# Minibinder design against a Nitrospinota SET domain methyltransferase

A phenylalanine on a strand marks this site on the SET domain-containing protein-lysine N-methyltransferase from Nitrospinota. Around it lie a leucine, a proline-asparagine loop and a helix bearing lysines. The starting binder is a helical protein of 78 residues.

Target sequence: MKLKEGDSLFDPMSRNNGEVTKIINHPNGKLVTIRWRVDDHLPHDTEHFYSKIVKSIKKGEIEHTPSSEN

Starting binder: SMTIAEFVGNEELWSAAIAEVEPVVKRDGLDGAPEILAILARFMPDLSKRESKQLLQLALDFLEDKAERETGLAPENQ

This is the structural model for those sequences.
């Protein structure tokens, strides 16, 4: 599977929806920025290595919905 | 005013930070977390507590991936 900017993520533990807002390929590793929407609060950003997010999706810890499935 | 993403992407700064963090992780594992946080705070002194924990996790993830590559193991966890 491939993760792309604009993709939606859902964390069932927190019940928060997130959007992949940036993917940057650095020499230190591909870095993914996720913007989480939290009820009644301003959105906040988290940074992750791409491989860790992919592992989390494969393990079912995060749900992934591609933005351009069609 | 540097963000976590900018720090991790700065090859010189990230490499310098990892060079200090890696020996602590190898020596103490997770018990080294207070020392690791102090090291990272010298590189990024203005982070909130939440941001500092996020940066710690990024450093641990980076080092875990590096160790897996050096042993030839796939990064899959089952």
């Amino acid at each position: 599977m491939k993760l792309k900017e604009g993709d939606s993520l859902f964390d069932p533990m927190s019940r928060n929806n997130g959007e992949v807002t940036k993917i940057i390929n650095h020499p230190n590793g591909k870095l993914v920025t996720i913007r989480w929407r939290v009820d009644d609060h301003l959105p906040h950003d988290t940074e992750h290595f791409y491989s860790k997010i992919v592992k989390s999706i494969k393990k079912g810890e995060i749900e992934h919905t591609p933005s351009s499935e069609n | 005013s540097m963000t976590i993403a900018e720090f991790v992407g700065n090859e010189e700064l990230w490499s310098a930070a990892i060079a200090e963090v890696e020996p602590v992780v190898k020596r103490d594992g997770l018990d080294g977390a207070p020392e690791i946080l102090a090291i990272l705070a010298r590189f990024m002194p203005d982070l909130s507590k939440r941001e500092s924990k996020q940066l710690l996790q990024l450093a641990l993830d980076f080092l875990e991936d590096k160790a897996e590559r050096e042993t030839g193991l796939a990064p899959e966890n089952q």

All structures here, like every gain, loss or neutral result, are computational estimates rather than measurements. Each design is built on the running best, initially the starting binder, and compared with it. Replacements are always in the binder, and the residues they contact belong to the target.

## Design 1

Gln54Arg/Leu58Tyr alters the binder's fourth helix, where Gln54 touches target Thr46 and Leu58 lies against Glu47, His48 and Phe49. The predicted loss is large. The variant cannot be placed reliably, perhaps because the bigger side chains crowd the target strand.

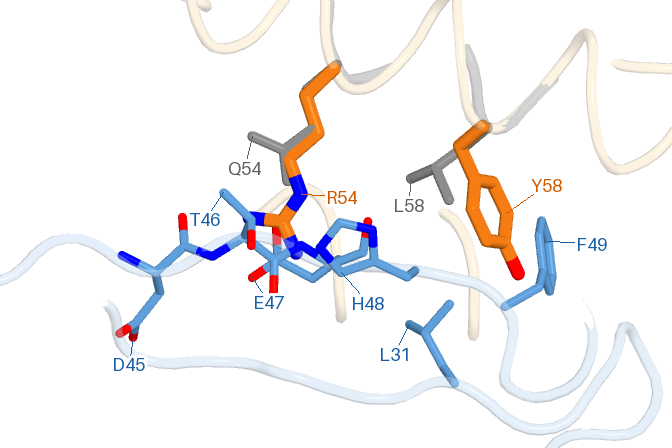
Gln54Arg/Leu58Tyr overlaid on the earlier pose near Thr46, Glu47, His48 and Phe49, with old side chains gray, new ones orange and target residues blue. In every panel, a dashed line is a polar contact in that particular model; the text counts only contacts that most of the models share.

## Design 2

In Ile4Met/Asp61Asn, the outgoing Ile4 grazes target Glu47, while Asp61 forms a salt bridge with Lys52. The design underperforms in silico, and its binding mode is uncertain. Asparagine keeps aspartate's shape without its charge, so weaker attraction to Lys52 is a plausible cause.

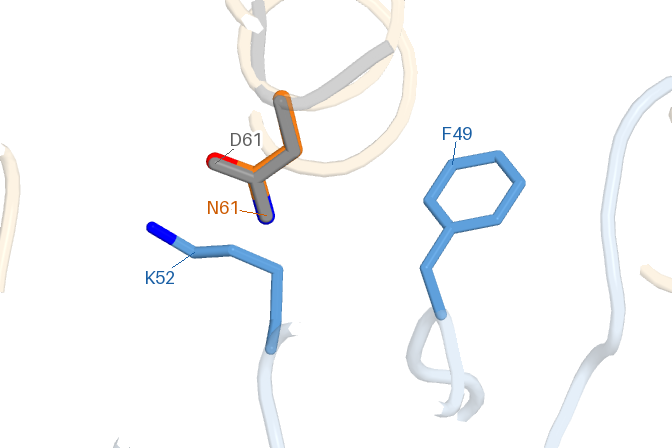
Asp61Asn beside target Phe49 and Lys52.

## Design 3

Val8 hydrogen-bonds through its backbone to target Asn28 and rests on Leu31 and Phe49, while Asn10 only brushes Asn28. For Val8Ala/Asn10Gly, the predicted effect is negative. No dependable pose emerges; alanine may be too small to cover the hydrophobic patch, and glycine may loosen the binder's loop.

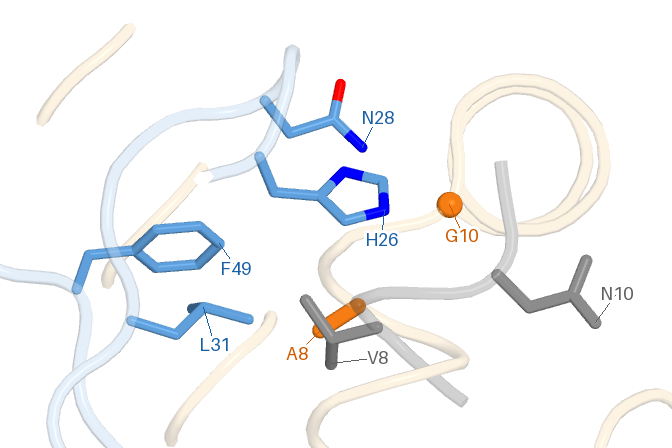
Val8Ala/Asn10Gly near target Asn28, Leu31 and Phe49.

## Design 4

Asp61Met/Glu76Ser replaces the salt-bridge partner of target Lys52 and a tail residue with no lasting contact. A large predicted loss follows, with no trustworthy placement. Removing the acid beside Lys52 seems the likelier cause.

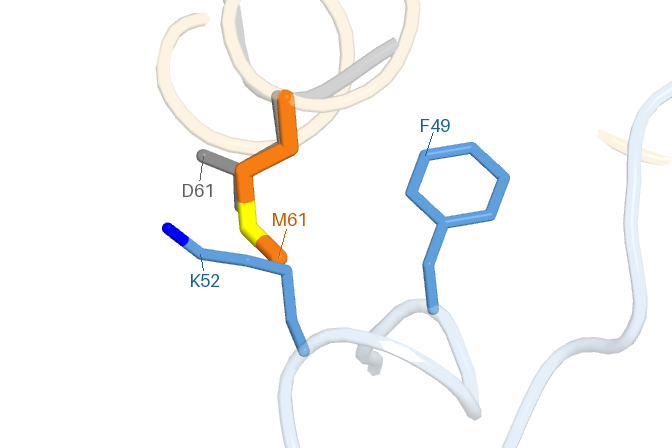
Asp61Met overlaid on the earlier pose, with target Phe49 and Lys52.

## Design 5

Glu11Pro/Pro75Glu changes Glu11, which touches target Pro27, and Pro75, which makes no persistent contact. The predicted effect is neutral, and the running best stands. Pro11 still meets Pro27 and Glu75 stays free, suggesting that this contact needs no charge.

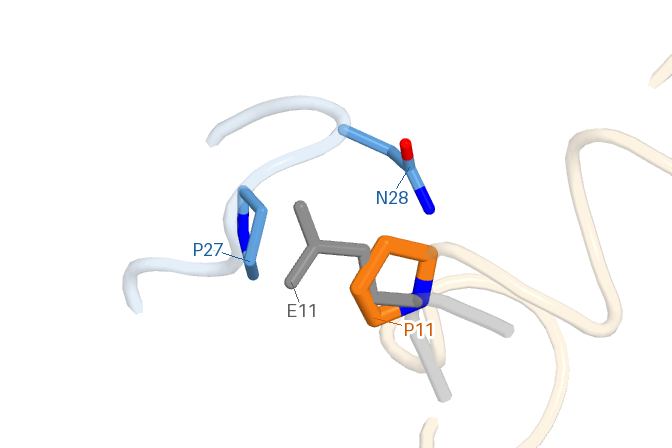
Glu11Pro next to target Pro27 and Asn28.

## Design 6

Val8Thr/Phe62Ala involves both sides of a nonpolar cluster: Val8 contacts target Leu31 and Phe49, and Phe62 contacts Asn28 and Phe49. It underperforms badly in silico, leaving the pose unresolved. Threonine brings a hydroxyl to a greasy surface and alanine removes a whole ring; either could be responsible.

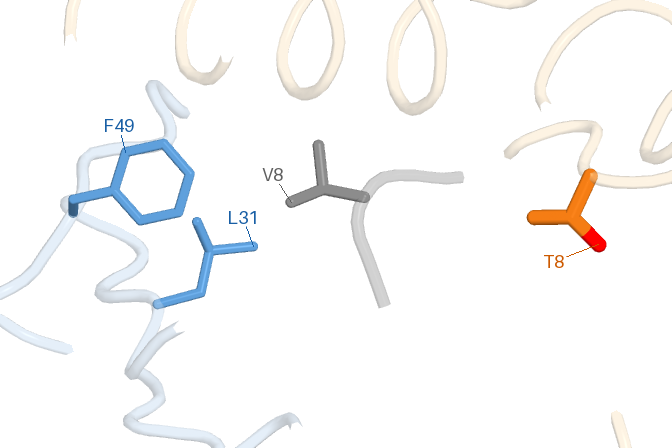
Val8Thr overlaid on the earlier pose, by target Leu31 and Phe49.

## Design 7

Ala5Trp/Phe62Tyr enlarges Ala5, which skims target His26, Leu31 and Glu47, and adds a hydroxyl to the ring touching Asn28 and Phe49. The result is a predicted loss. Trp5 reaches Ile24, Leu31 and Glu47, but Tyr62 keeps only Phe49, and binder Leu58 loses Glu47. The added bulk may shift the binder off its original contacts.

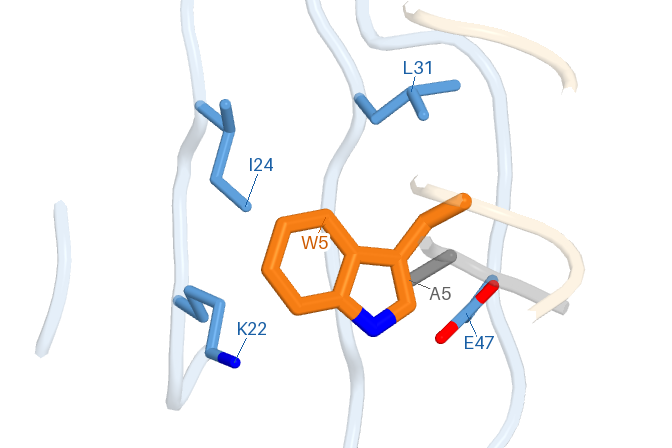
Ala5Trp among target Lys22, Ile24, Leu31 and Glu47.

## Design 8

Val8Lys/Pro75Lys puts lysines in place of the valine on target Leu31 and Phe49 and a free tail proline. The predicted effect is strongly negative, and the docking is unreliable. A long, charged side chain probably suits that hydrophobic patch poorly.

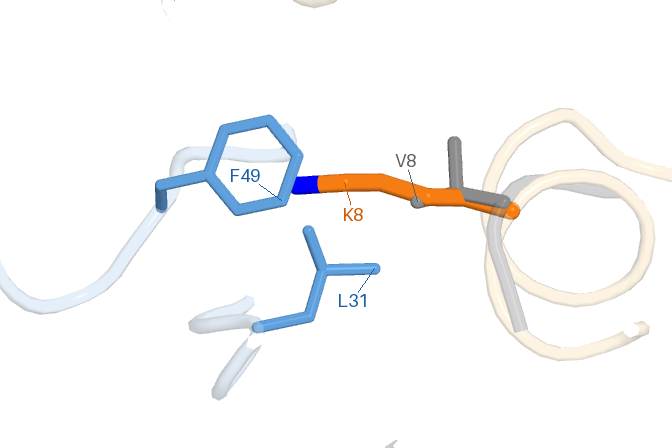
Val8Lys overlaid on the earlier pose, facing target Leu31 and Phe49.

## Design 9

Asn10Ser/Leu37Ile changes a loop residue that grazes target Asn28 and a third-helix residue with no steady contact. It outperforms the starting binder in silico and becomes the running best, so both replacements carry forward. Ser10 still only brushes Asn28 and Ile37 stays off the target, so their contacts do not explain the gain.

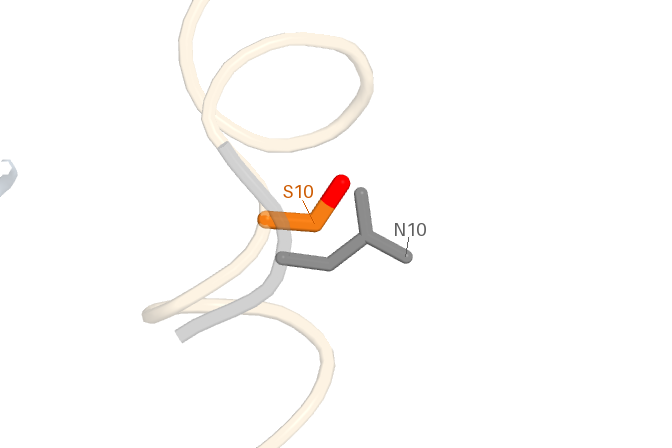
Asn10Ser, with no target residue close enough to draw.

## Design 10

Glu11Trp/Phe62Asn replaces the side chain on target Pro27 and the ring on Asn28 and Phe49. The predicted loss is large, and no clear pose is found. Small, polar asparagine probably cannot cover Phe49 as the ring does, though tryptophan's bulk may contribute.

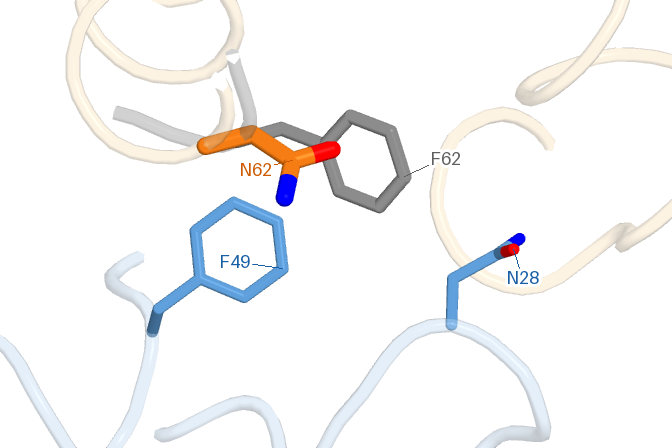
Phe62Asn near target Asn28 and Phe49.

## Design 11

In the running best, Gln54 touches target Thr46 and hydrogen-bonds to the backbone of Glu47, while Ala74 has no lasting contact. Gln54Asn/Ala74Gly brings a large predicted gain and becomes the new running best. Asn54 keeps both interactions, and Gly74 stays free. A shorter amide may make the same bond with less flexibility to give up, but neither replacement is tested alone.

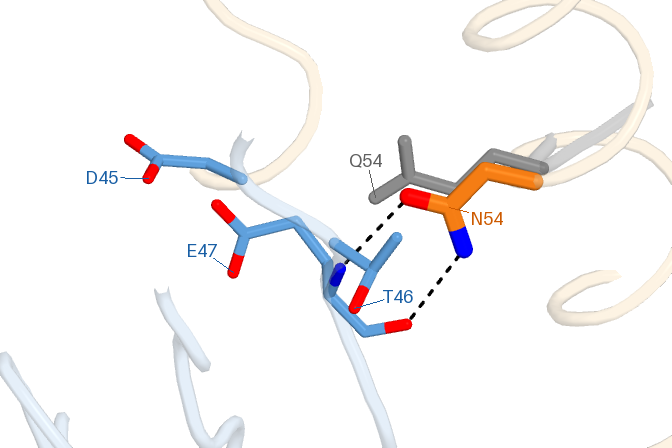
Gln54Asn beside target Asp45, Thr46 and Glu47.

## Design 12

Glu11Asp/Leu58Arg shortens the acid touching target Pro27 and replaces the leucine on Glu47, His48 and Phe49. The design underperforms by a wide margin in silico and has no credible placement. Arginine is likely too long and polar for the leucine's seat, despite the nearby Glu47.

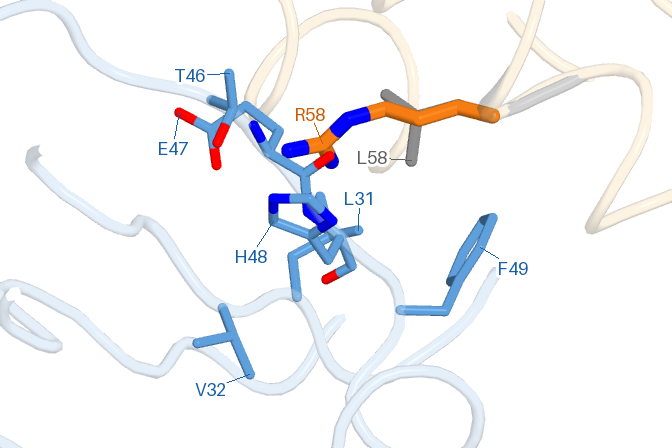
Leu58Arg overlaid on the earlier pose, near target Glu47, His48 and Phe49.

## Design 13

Val8Pro/Ser10Thr alters the valine that contacts target Asn28, Leu31 and Phe49, along with the serine skimming Asn28. Here the predicted effect is strongly negative, with the pose in doubt. Proline may distort the first helix and misalign the backbone hydrogen bond to Asn28.

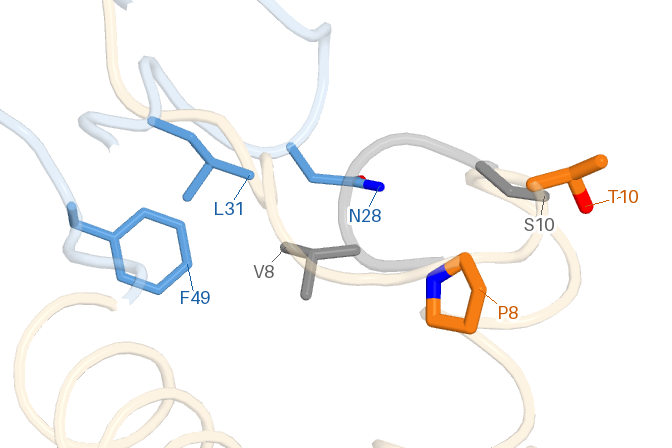
Val8Pro/Ser10Thr overlaid on the earlier pose, with target Asn28, Leu31 and Phe49.

## Design 14

Asn54Phe/Leu58Lys replaces the amide on target Thr46 and the Glu47 backbone, and the leucine on Glu47, His48 and Phe49. A large predicted loss results, without a reliable complex. Phenylalanine's side chain cannot make the hydrogen bond and lysine brings charge toward Phe49, so both may hurt.

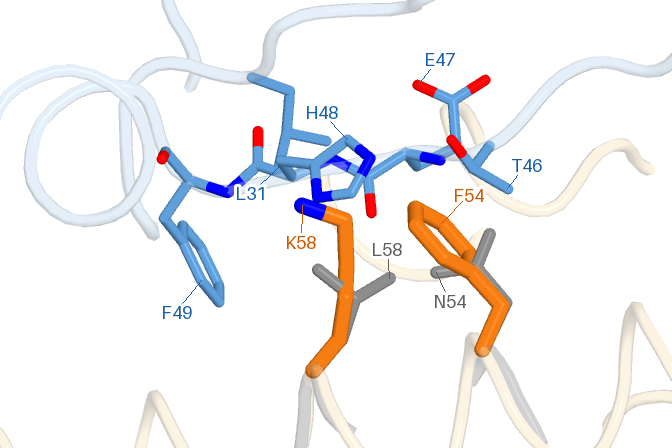
Asn54Phe/Leu58Lys overlaid on the earlier pose, along target Thr46, Glu47, His48 and Phe49.

## Design 15

Asn54Thr/Asp61Tyr changes the same amide, along with Asp61, which now lies against target Phe49 and Lys52. It underperforms severely in silico. Tyr61 keeps those contacts and adds hydrogen bonds to Ser51 and Lys55. However, Thr54 merely touches Glu47, losing Thr46 and the backbone bond, and binder Glu64 loses its salt bridge to Lys52. The new bonds apparently do not make up for those lost.

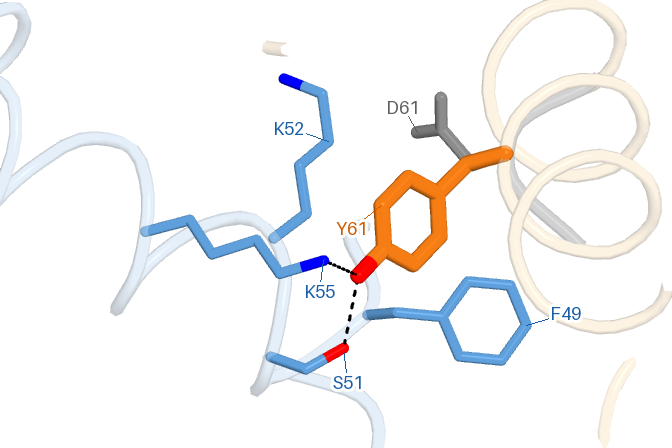
Asp61Tyr among target Phe49, Ser51, Lys52 and Lys55.

## Design 16

With Ser10Gly/Phe62Met, the outgoing serine grazes target Asn28 and the outgoing ring contacts Asn28 and Phe49. The predicted loss is large, and the binding mode is unsettled. Flexible methionine may be a poor stand-in for a flat ring, and glycine could also loosen the loop.

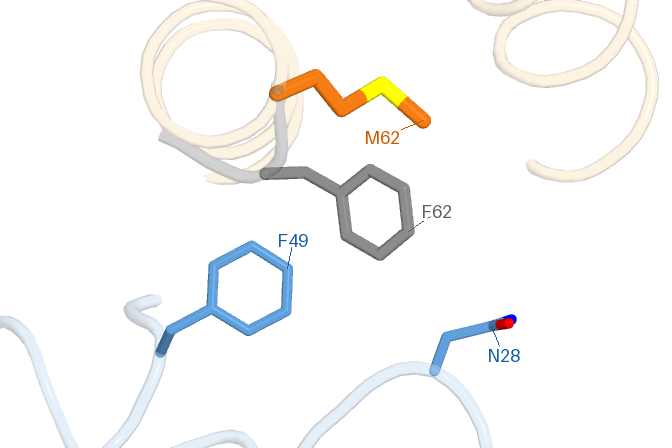
Phe62Met by target Asn28 and Phe49.

## Design 17

Ala5Met/Val8Ala lengthens the residue touching target Glu47 and trims the one on Leu31 and Phe49. The predicted effect is negative. Met5 reaches Leu31, Thr33 and Glu47, while Ala8 retains only the backbone bond to Asn28. On the fourth helix, Leu58 loses Glu47, Asp61 loses Phe49, and Glu64 loses its Lys52 salt bridge. Extra bulk at position 5 seems unable to substitute for the valine.

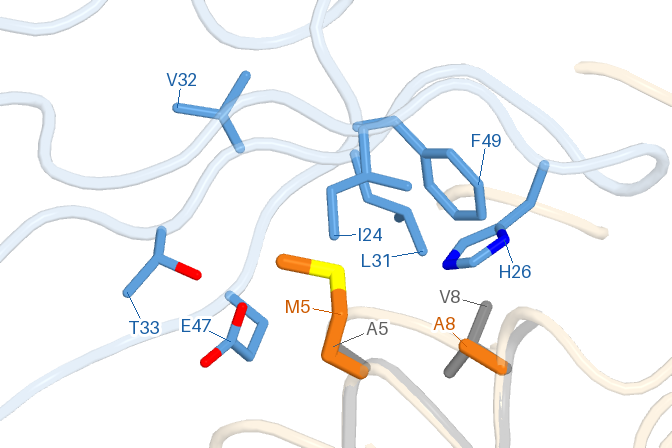
Ala5Met/Val8Ala near target Leu31, Thr33, Glu47 and Phe49.

## Design 18

Ile4Thr/Phe62Leu replaces the isoleucine against target Glu47 and the ring against Asn28 and Phe49. This pair underperforms in silico. Thr4 keeps Glu47, but Leu62 reaches only Phe49, and binder Glu11 leaves Pro27. As with Tyr62, the missing Asn28 contact suggests a poorer fit to the target loop.

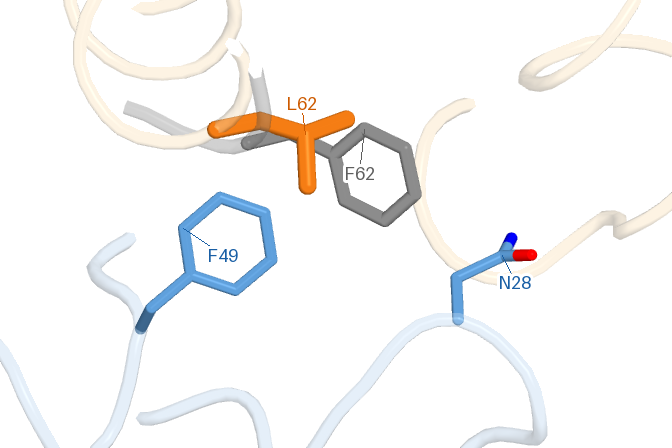
Phe62Leu alongside target Asn28 and Phe49.

## Design 19

Glu11Gln/Glu64Asp neutralizes the residue on target Pro27 and shortens the acid paired with Lys52. There is no appreciable predicted change, and neither replacement is kept. Gln11 still touches Pro27 and Asp64 preserves the salt bridge, which probably explains the tie.

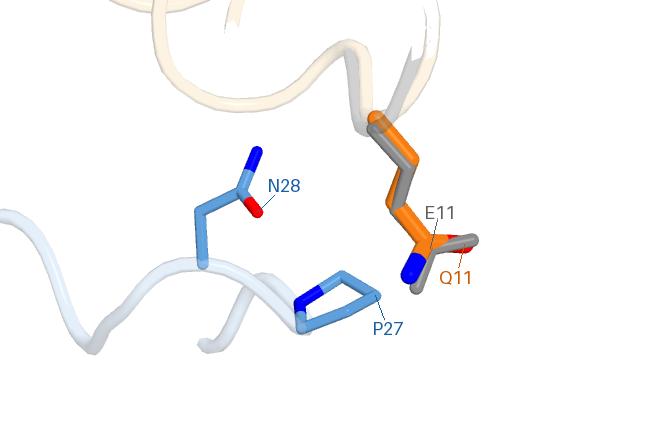
Glu11Gln near target Pro27 and Asn28.

## What the target wants

Design 11 is the best overall, a large predicted gain over the start. It carries Asn10Ser/Leu37Ile/Gln54Asn/Ala74Gly, and its interface is modelled with confidence.

Final binder: SMTIAEFVGSEELWSAAIAEVEPVVKRDGLDGAPEIIAILARFMPDLSKRESKNLLQLALDFLEDKAERETGLGPENQ

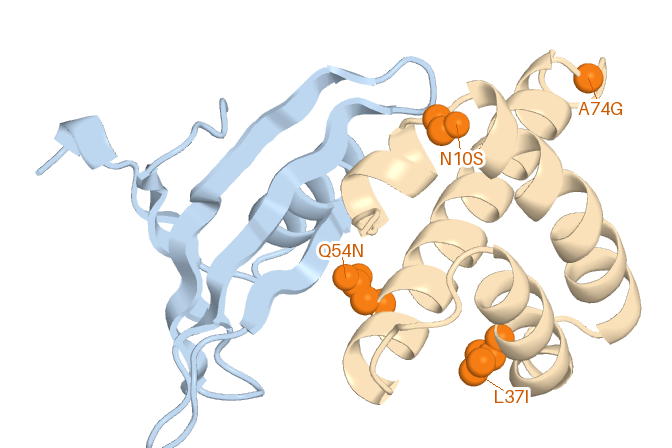
The final complex, with the target pale blue, the binder pale orange and side chains that differ from the start as orange spheres.

Because replacements come in pairs, single-position preferences are inferences. The predictions favor a nonpolar cluster around target Phe49: compact, branched Val8, aliphatic Leu58 and aromatic Phe62. Every design that alters one of these underperforms. The target's loop is met by the Val8 backbone, Trp14 and Phe62 at Asn28, and by binder position 11 at Pro27, where glutamate, glutamine and proline all appear acceptable.

Along the target strand, the predictions favor a short amide at binder position 54 that bonds to the Glu47 backbone, with Ile4 and Ala5 also touching Glu47 and Arg50 resting on His44. Near target Lys52 they favor acids: aspartate at binder position 61 and either glutamate or aspartate at 64.

The changes to avoid, on these predictions, are charge or polarity in the nonpolar cluster, proline or alanine at position 8, and bulk at 5, 54 or 58. New contacts at the rim are not expected to help when they cost the central ones.